Interviewer: The target is an endonuclease from Candidatus Falkowbacteria, possibly one domain of it.

Target sequence: MTERQNLGQRGEMLAKKYLQKNNYKIIATNYRIKRQEIDIIAKYKAKIIFVEVKTRVISVASQEENPLTARQTNNLKLAALSYCHENKISLETVQLDLIIILADTKKNLAELKHYRDIF

Starting minibinder: MVTEEDVRELAELLVRAFFRLGEGDDLDYEFMALEDDENVYVVLVRVPGYDRPVAVRLRLEPR

Backbone model:
Amino acid sequence: MTERQNLGQRGEMLAKKYLQKNNYKIIATNYRIKRQEIDIIAKYKAKIIFVEVKTRVISVASQEENPLTARQTNNLKLAALSYCHENKISLETVQLDLIIILADTKKNLAELKHYRDIF
Amino acid sequence: MVTEEDVRELAELLVRAFFRLGEGDDLDYEFMALEDDENVYVVLVRVPGYDRPVAVRLRLEPR
Repeated sequence: MTERQNLGQRGEMLAKKYLQKNNYKIIATNYRIKRQEIDIIAKYKAKIIFVEVKTRVISVASQEENPLTARQTNNLKLAALSYCHENKISLETVQLDLIIILADTKKNLAELKHYRDIF
Repeated sequence: MVTEEDVRELAELLVRAFFRLGEGDDLDYEFMALEDDENVYVVLVRVPGYDRPVAVRLRLEPR
């Protein structure tokens, strides 16, 4: 397991705990469907929430933060559609979220941001 | 609902996940507040081996 993969798994575990403490019910993590992967699937009230988790290390040669690219957004949408089709879930109850976890060990800064309904 | 205990626990998890800790190190929480920017909690965590506390921000997107 690479350091990047290890950091991503740690970020997903933190996002899961965060969602649980905010009264989300976790349905699945690292869910594979067809050629896509969904980081977290959760239920909140009457909605099924598909969550992408991004873990970033801020570097000296820093680049602008992009919460999601068009490709990443499209992949998440395709995975959500596939999940709903296979589980007979109405698309009206679907929501896509993004959780960004940032750590900067040089500046002693860390942050968790939860963007809801990012369509 | 997010309580202060929940915020502290999340901050600890974040620090343990992404900051280097010595074996058996304990974390000490110096400060916790809700910022004027709604739904943002700031926790200052004293981490052994670092010369300043780690500032952890837990930010919720406004509804």

Designer: Every structure and effect on binding here is predicted by a model, with nothing measured.

Interviewer: In the first trial, what happens to affinity when the binder gets L to V at position 21 and L to D at position 60?

Designer: Predicted affinity rises, so this becomes the template, the design we build on. On strand 3, L60 rests against target Y18, whereas D60 forms a salt bridge with target R116. Binder E61 also gains backbone pairing with R116. Loop position 21 has no steady contact either way, so the charge pair is the likelier cause.

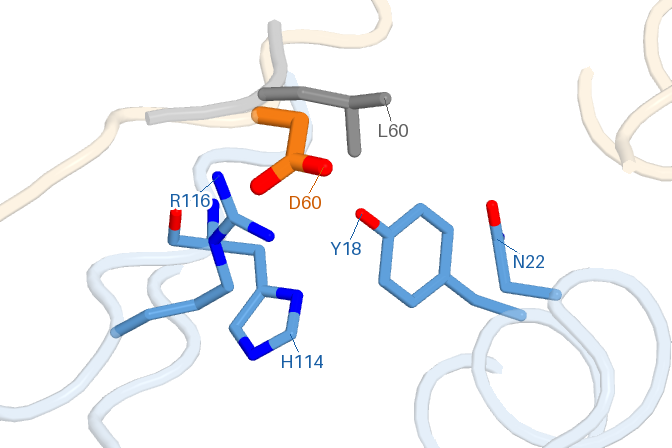
L to D at position 60 near target Y18, H114 and R116, with the old side chain gray, the new orange and target residues blue. Dashes in these pictures mark polar contacts in a single prediction; the text follows the consensus of the predictions, so the two can differ.

Interviewer: Do A to I at position 55 and R to T at position 59 give a tighter or looser binder?

Designer: Tighter, by prediction, and both join the template. These strand 3 positions keep their backbone hydrogen bonds to the target. I55 adds packing against target L109, while T59 gives up a salt bridge to target E111 but still touches K113. Both new residues are beta-branched, which may steady the strand.

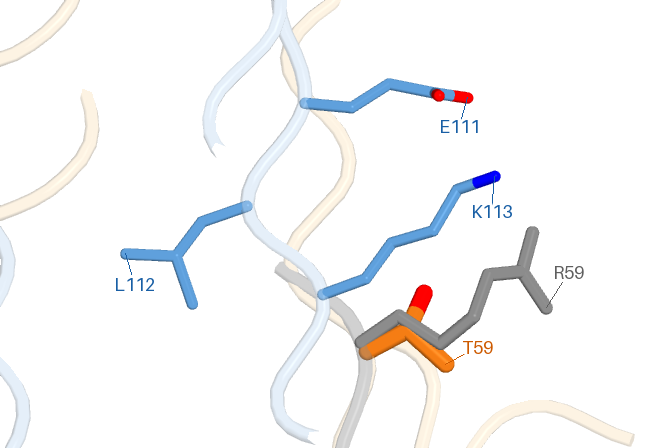
R to T at position 59, with target E111, L112 and K113.

Interviewer: Do F to W at position 18 and R to T at position 52 make the association less stable?

Designer: Yes, it is predicted to be less stable, so the template stays. F18, on helix 1, sits among target L7, R10, T55, V57, I101 and A103. W18 also reaches G11 and L14, and loop residue T52 adds a hydrogen bond to target N108. These gains don't explain the decline.

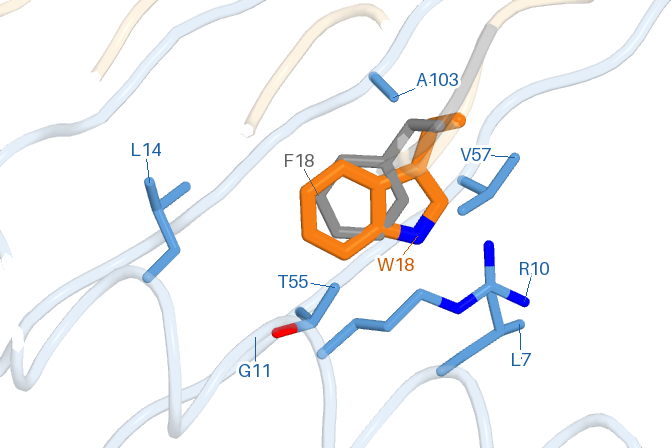
F to W at position 18, with target L7, R10, G11, L14 and A103.

Interviewer: Should I expect V to E at position 2 and P to E at position 53 to leave binding intact?

Designer: Expect a change for the worse, so neither is kept. V2 grazes target K21, while E2 hydrogen-bonds to target N23. Position 53 only brushes target N108 either way, but neighboring R52 loses its backbone hydrogen bond there. Removing proline may loosen that loop.

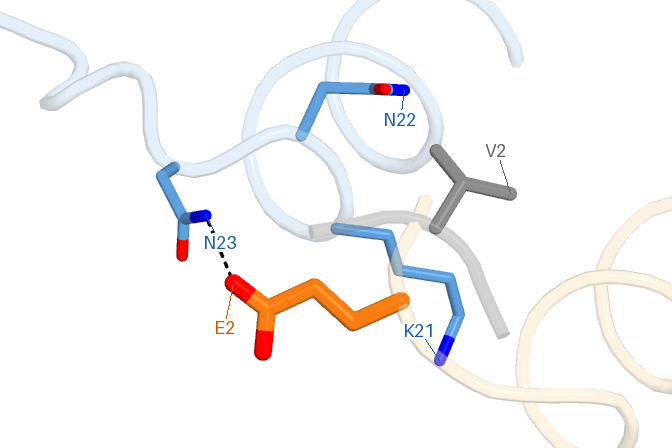
V to E at position 2, with target K21, N22 and N23.

Interviewer: Do L to R at position 13 and L to F at position 14 make a better or worse binder?

Designer: A better one, as modelled, and both enter the template. On helix 1, the leucine at 14 touches target L14 and A110; phenylalanine also reaches I101, E111 and L112. R13 loses contact with target L14 and puts a positive charge beside target K17. I infer that the ring's fuller packing drives the gain.

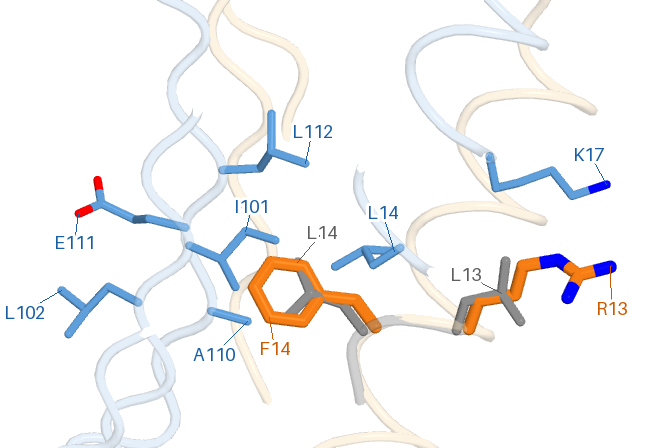
L to F at position 14 and L to R at position 13, with target L14, K17, I101, A110 and L112.

Interviewer: Would F to M at position 18 and E to K at position 61 help engage the target?

Designer: No, they should hinder engagement, and the template stands. M18 retains target L7, R10 and A103 but loses T55, V57 and I101, apparently filling the pocket less well. Loop residue K61 keeps the backbone pairing with target H114 but stops touching R116, whose charge it shares.

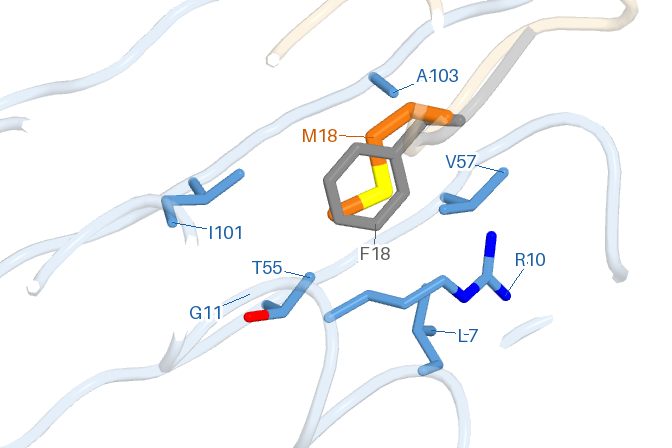
F to M at position 18, with target L7, R10, T55, V57, I101 and A103.

Interviewer: What happens to affinity with L to A at position 10 and E to K at position 61?

Designer: Predicted affinity falls sharply, so both are dropped. Helix residue L10 lies against target K17, Y18 and K21, whereas alanine only skims target L14. Binder V2 and D6 lose packing nearby too. K61 pairs its backbone with target H114 and R116, so the lost helix packing looks important, though lysine may share the blame.

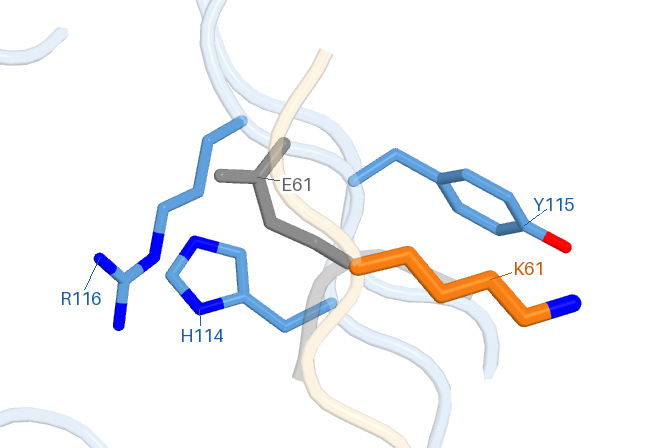
E to K at position 61, with target H114, Y115 and R116.

Interviewer: Is binding tighter or looser with D to Q at position 6 and F to M at position 18?

Designer: Far looser, by prediction, and we keep the template. The variant has no reliable placement on the target, so I can't describe new contacts. It gives up the charge that pairs helix residue D6 with target K21, along with the ring at 18. Weakening both ends of the helix's contact may be too much.

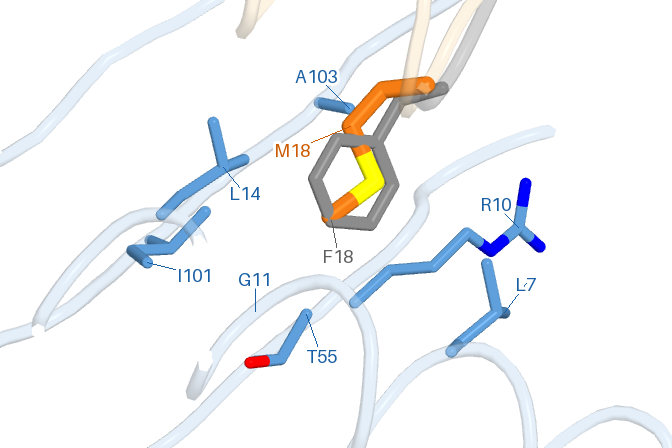
F to M at position 18, with target L7, R10, L14, I101 and A103.

Interviewer: Do D to P at position 51 and R to I at position 63 destabilize the association?

Designer: Yes, predicted stability drops, and neither carries forward. Both original loop residues lack steady target contacts. So does P51, while I63 gains packing against target Y115 and I118. The contacts don't account for this result.

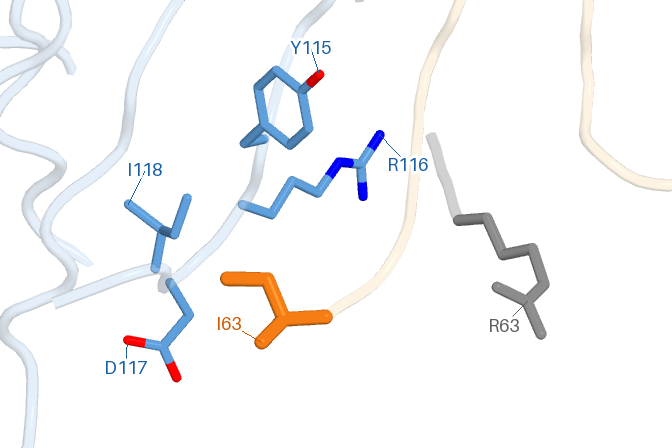
R to I at position 63, with the old binder laid onto the new pose beside target Y115, R116 and I118.

Interviewer: Will V to I at position 2 and F to Y at position 18 change binding?

Designer: They should leave it about the same, so the template is unchanged. I2 touches target K21 and N22, as valine does. Y18 keeps most of phenylalanine's packing, loses target I101, and hydrogen-bonds to the backbone of target L7 and G11. Those bonds may offset the cost of burying a hydroxyl.

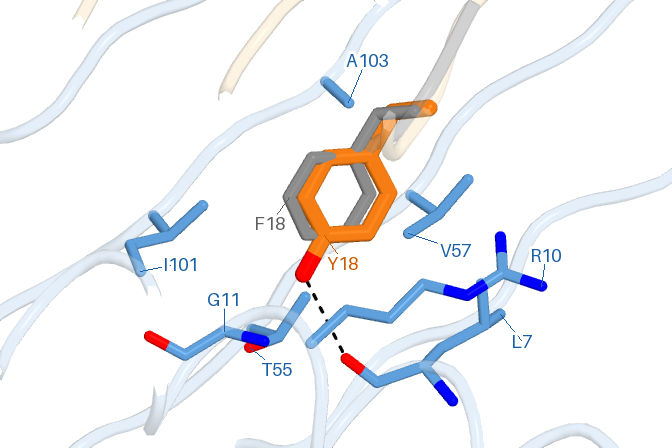
F to Y at position 18, with target L7, R10, G11 and I101.

Interviewer: Is the binder better or worse with L to F at position 10 and L to M at position 58?

Designer: Worse, in the prediction, so both are set aside. F10 keeps target Y18 but trades K17 and K21 for L14 and L112. Strand position 58 hardly reaches target L112 with either residue. The ring's different placement may suit the helix less well.

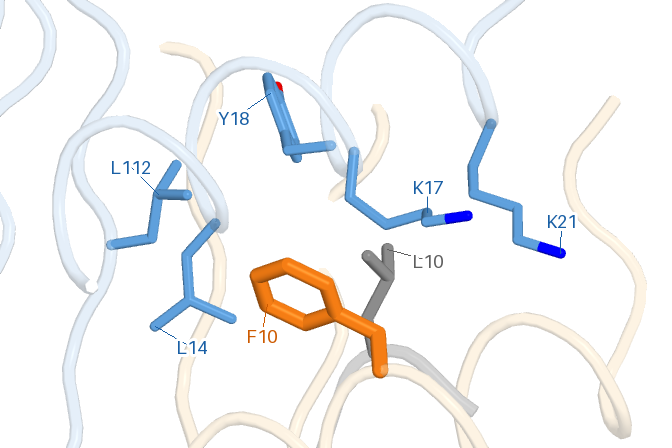
L to F at position 10, with target L14, K17, Y18, K21 and L112.

Interviewer: Would A to N at position 17 and R to E at position 52 help engagement?

Designer: No, they should hinder it greatly, and the template holds. Helix position 17 keeps its backbone hydrogen bond to target R10, with asparagine adding packing there. E52 keeps the backbone bond to target N108. Contacts don't explain the fall, though asparagine favors helices less than alanine, and position 52 reverses charge.

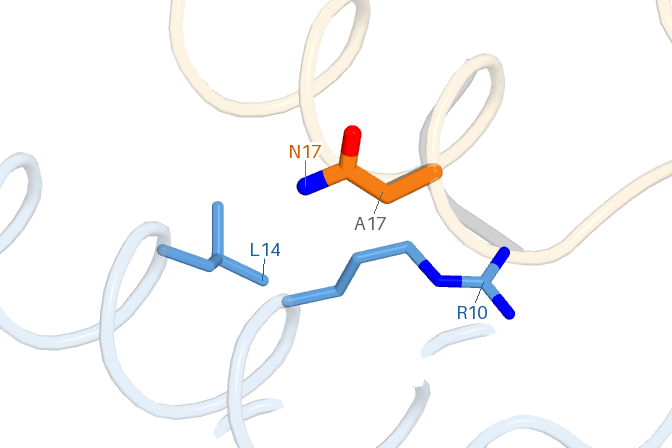
A to N at position 17, with target R10 and L14.

Interviewer: What happens to affinity with R to E at position 52 and R to L at position 57?

Designer: Computed affinity falls steeply, so neither stays. Strand residue L57 preserves backbone pairing with target A110 and L112 and adds contact with L109, but cannot form arginine's salt bridge to E111. E52 again retains its backbone bond. The lost bridge may matter, but E52 appears in both this large decline and the previous one.

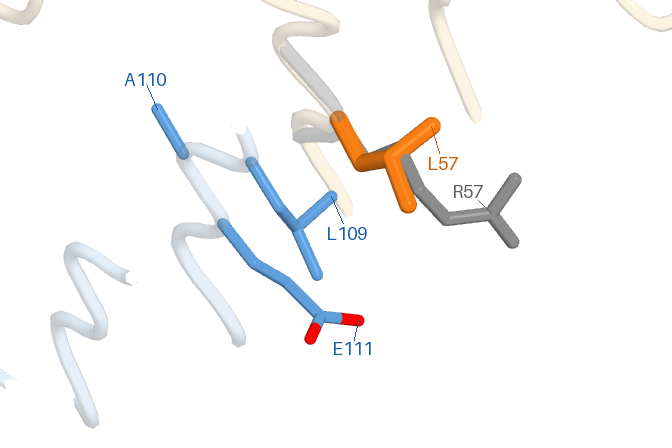
R to L at position 57, with target L109, A110 and E111.

Interviewer: Tighter or looser with F to T at position 18 and E to I at position 61?

Designer: Much looser, as predicted, leaving the template in place. No dependable pose emerges. Small, polar threonine probably leaves much of the F18 pocket empty, and isoleucine removes a negative charge beside target R116. I can't separate their effects.

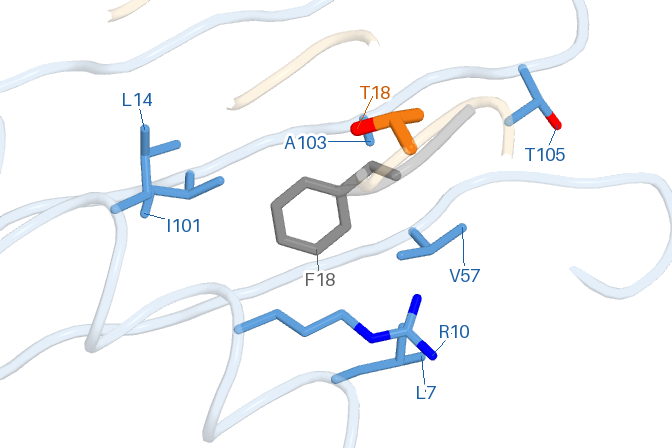
F to T at position 18, with the variant laid onto the earlier design's pose near target L7, R10, V57, I101 and A103.

Interviewer: Do F to L at position 14 and R to S at position 52 make the association less stable?

Designer: Yes, modelled stability declines, so the template remains. Leucine keeps target L14 and A110 but loses I101, E111 and L112. S52 adds a hydrogen bond to target N108. This supports the value of the ring at 14, although losing R52 could contribute.

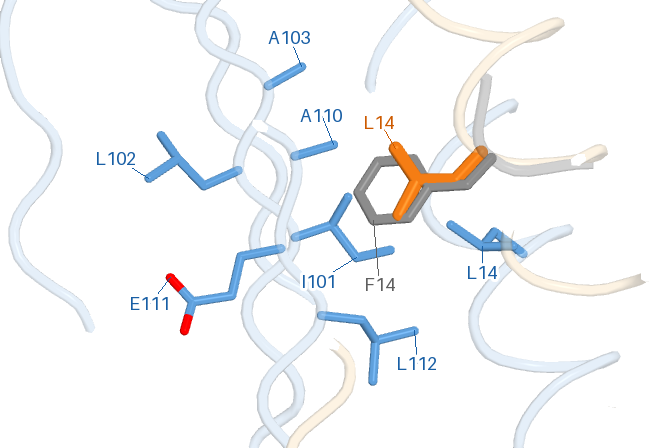
F to L at position 14, with target L14, I101, A110, E111 and L112.

Interviewer: Should F to W at position 18 and R to G at position 52 leave binding intact?

Designer: No, expect a large change for the worse; both are discarded. W18 keeps the pocket contacts and adds target G11. G52 loses the backbone bond to target N108, which binder D51 picks up, and binder Y50 stops touching N108. Glycine may make the loop too flexible, and tryptophan may crowd the pocket.

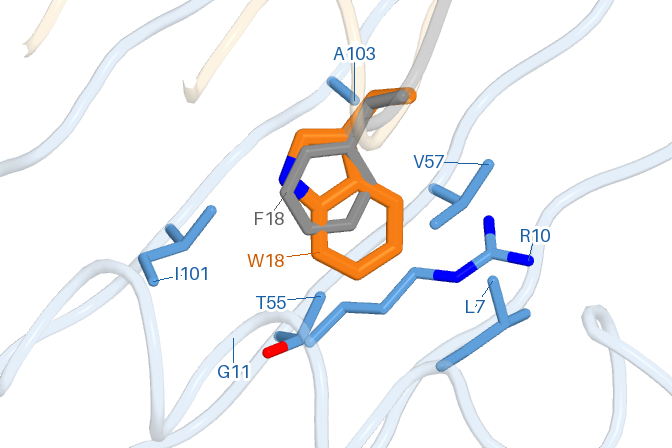
F to W at position 18, with target L7, R10, G11, I101 and A103.

Interviewer: Do L to M at position 10 and R to L at position 13 make a better or worse binder?

Designer: Neither; predicted binding stays comparable, and so the template is retained. M10 keeps target K17, Y18 and K21 and adds L14. L13 still touches K17, without the like charge. Arginine at 13 therefore looks dispensable, unless the two substitutions offset each other.

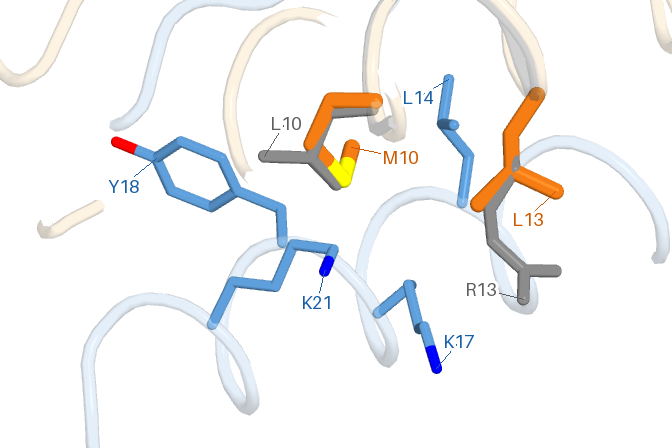
L to M at position 10 and R to L at position 13, with target L14, K17, Y18 and K21.

Interviewer: Which design is best overall?

Designer: The template from the fifth trial, carrying R13, F14, V21, I55, T59 and D60. It has a confidently modelled interface and is predicted to bind far better than the start.

Final sequence: MVTEEDVRELAERFVRAFFRVGEGDDLDYEFMALEDDENVYVVLVRVPGYDRPVIVRLTDEPR

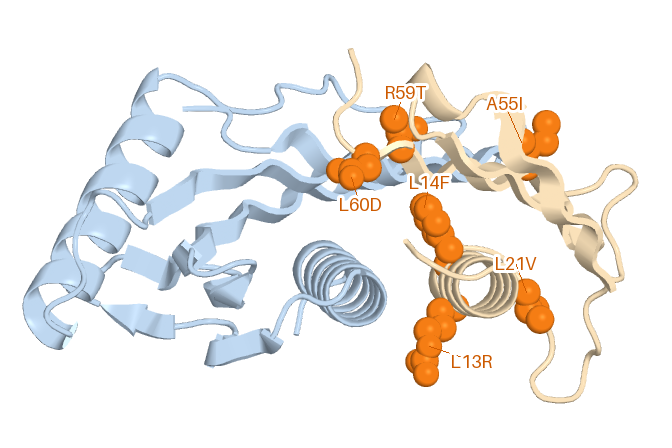
The final complex, with the target pale blue, the binder pale orange and side chains that differ from the start as orange spheres.

Interviewer: What does this target want from a binder?

Designer: The predictions favor a well-packed helix beside a strand that pairs with the target's backbone, though paired substitutions make individual credit tentative. On the helix, they favor F14 against target L14, I101 and L112, and phenylalanine or tyrosine at 18 in the pocket by target L7, R10 and A103. Position 10 suits leucine or methionine against target Y18.

Binder positions 55, 57, 59 and 61 pair with the target from N108 to H114, with beta-branched residues favored at 55 and 59. Complementary charges flank this core: binder D6 and E9 meet target K21, R57 meets E111, and D60 meets R116.

The predictions argue against methionine, threonine or tryptophan at 18, alanine or phenylalanine at 10, and removing those charges. Every variant replacing R52 or E61 also fares worse, so both are best kept. Extra contacts alone don't assure better predicted binding.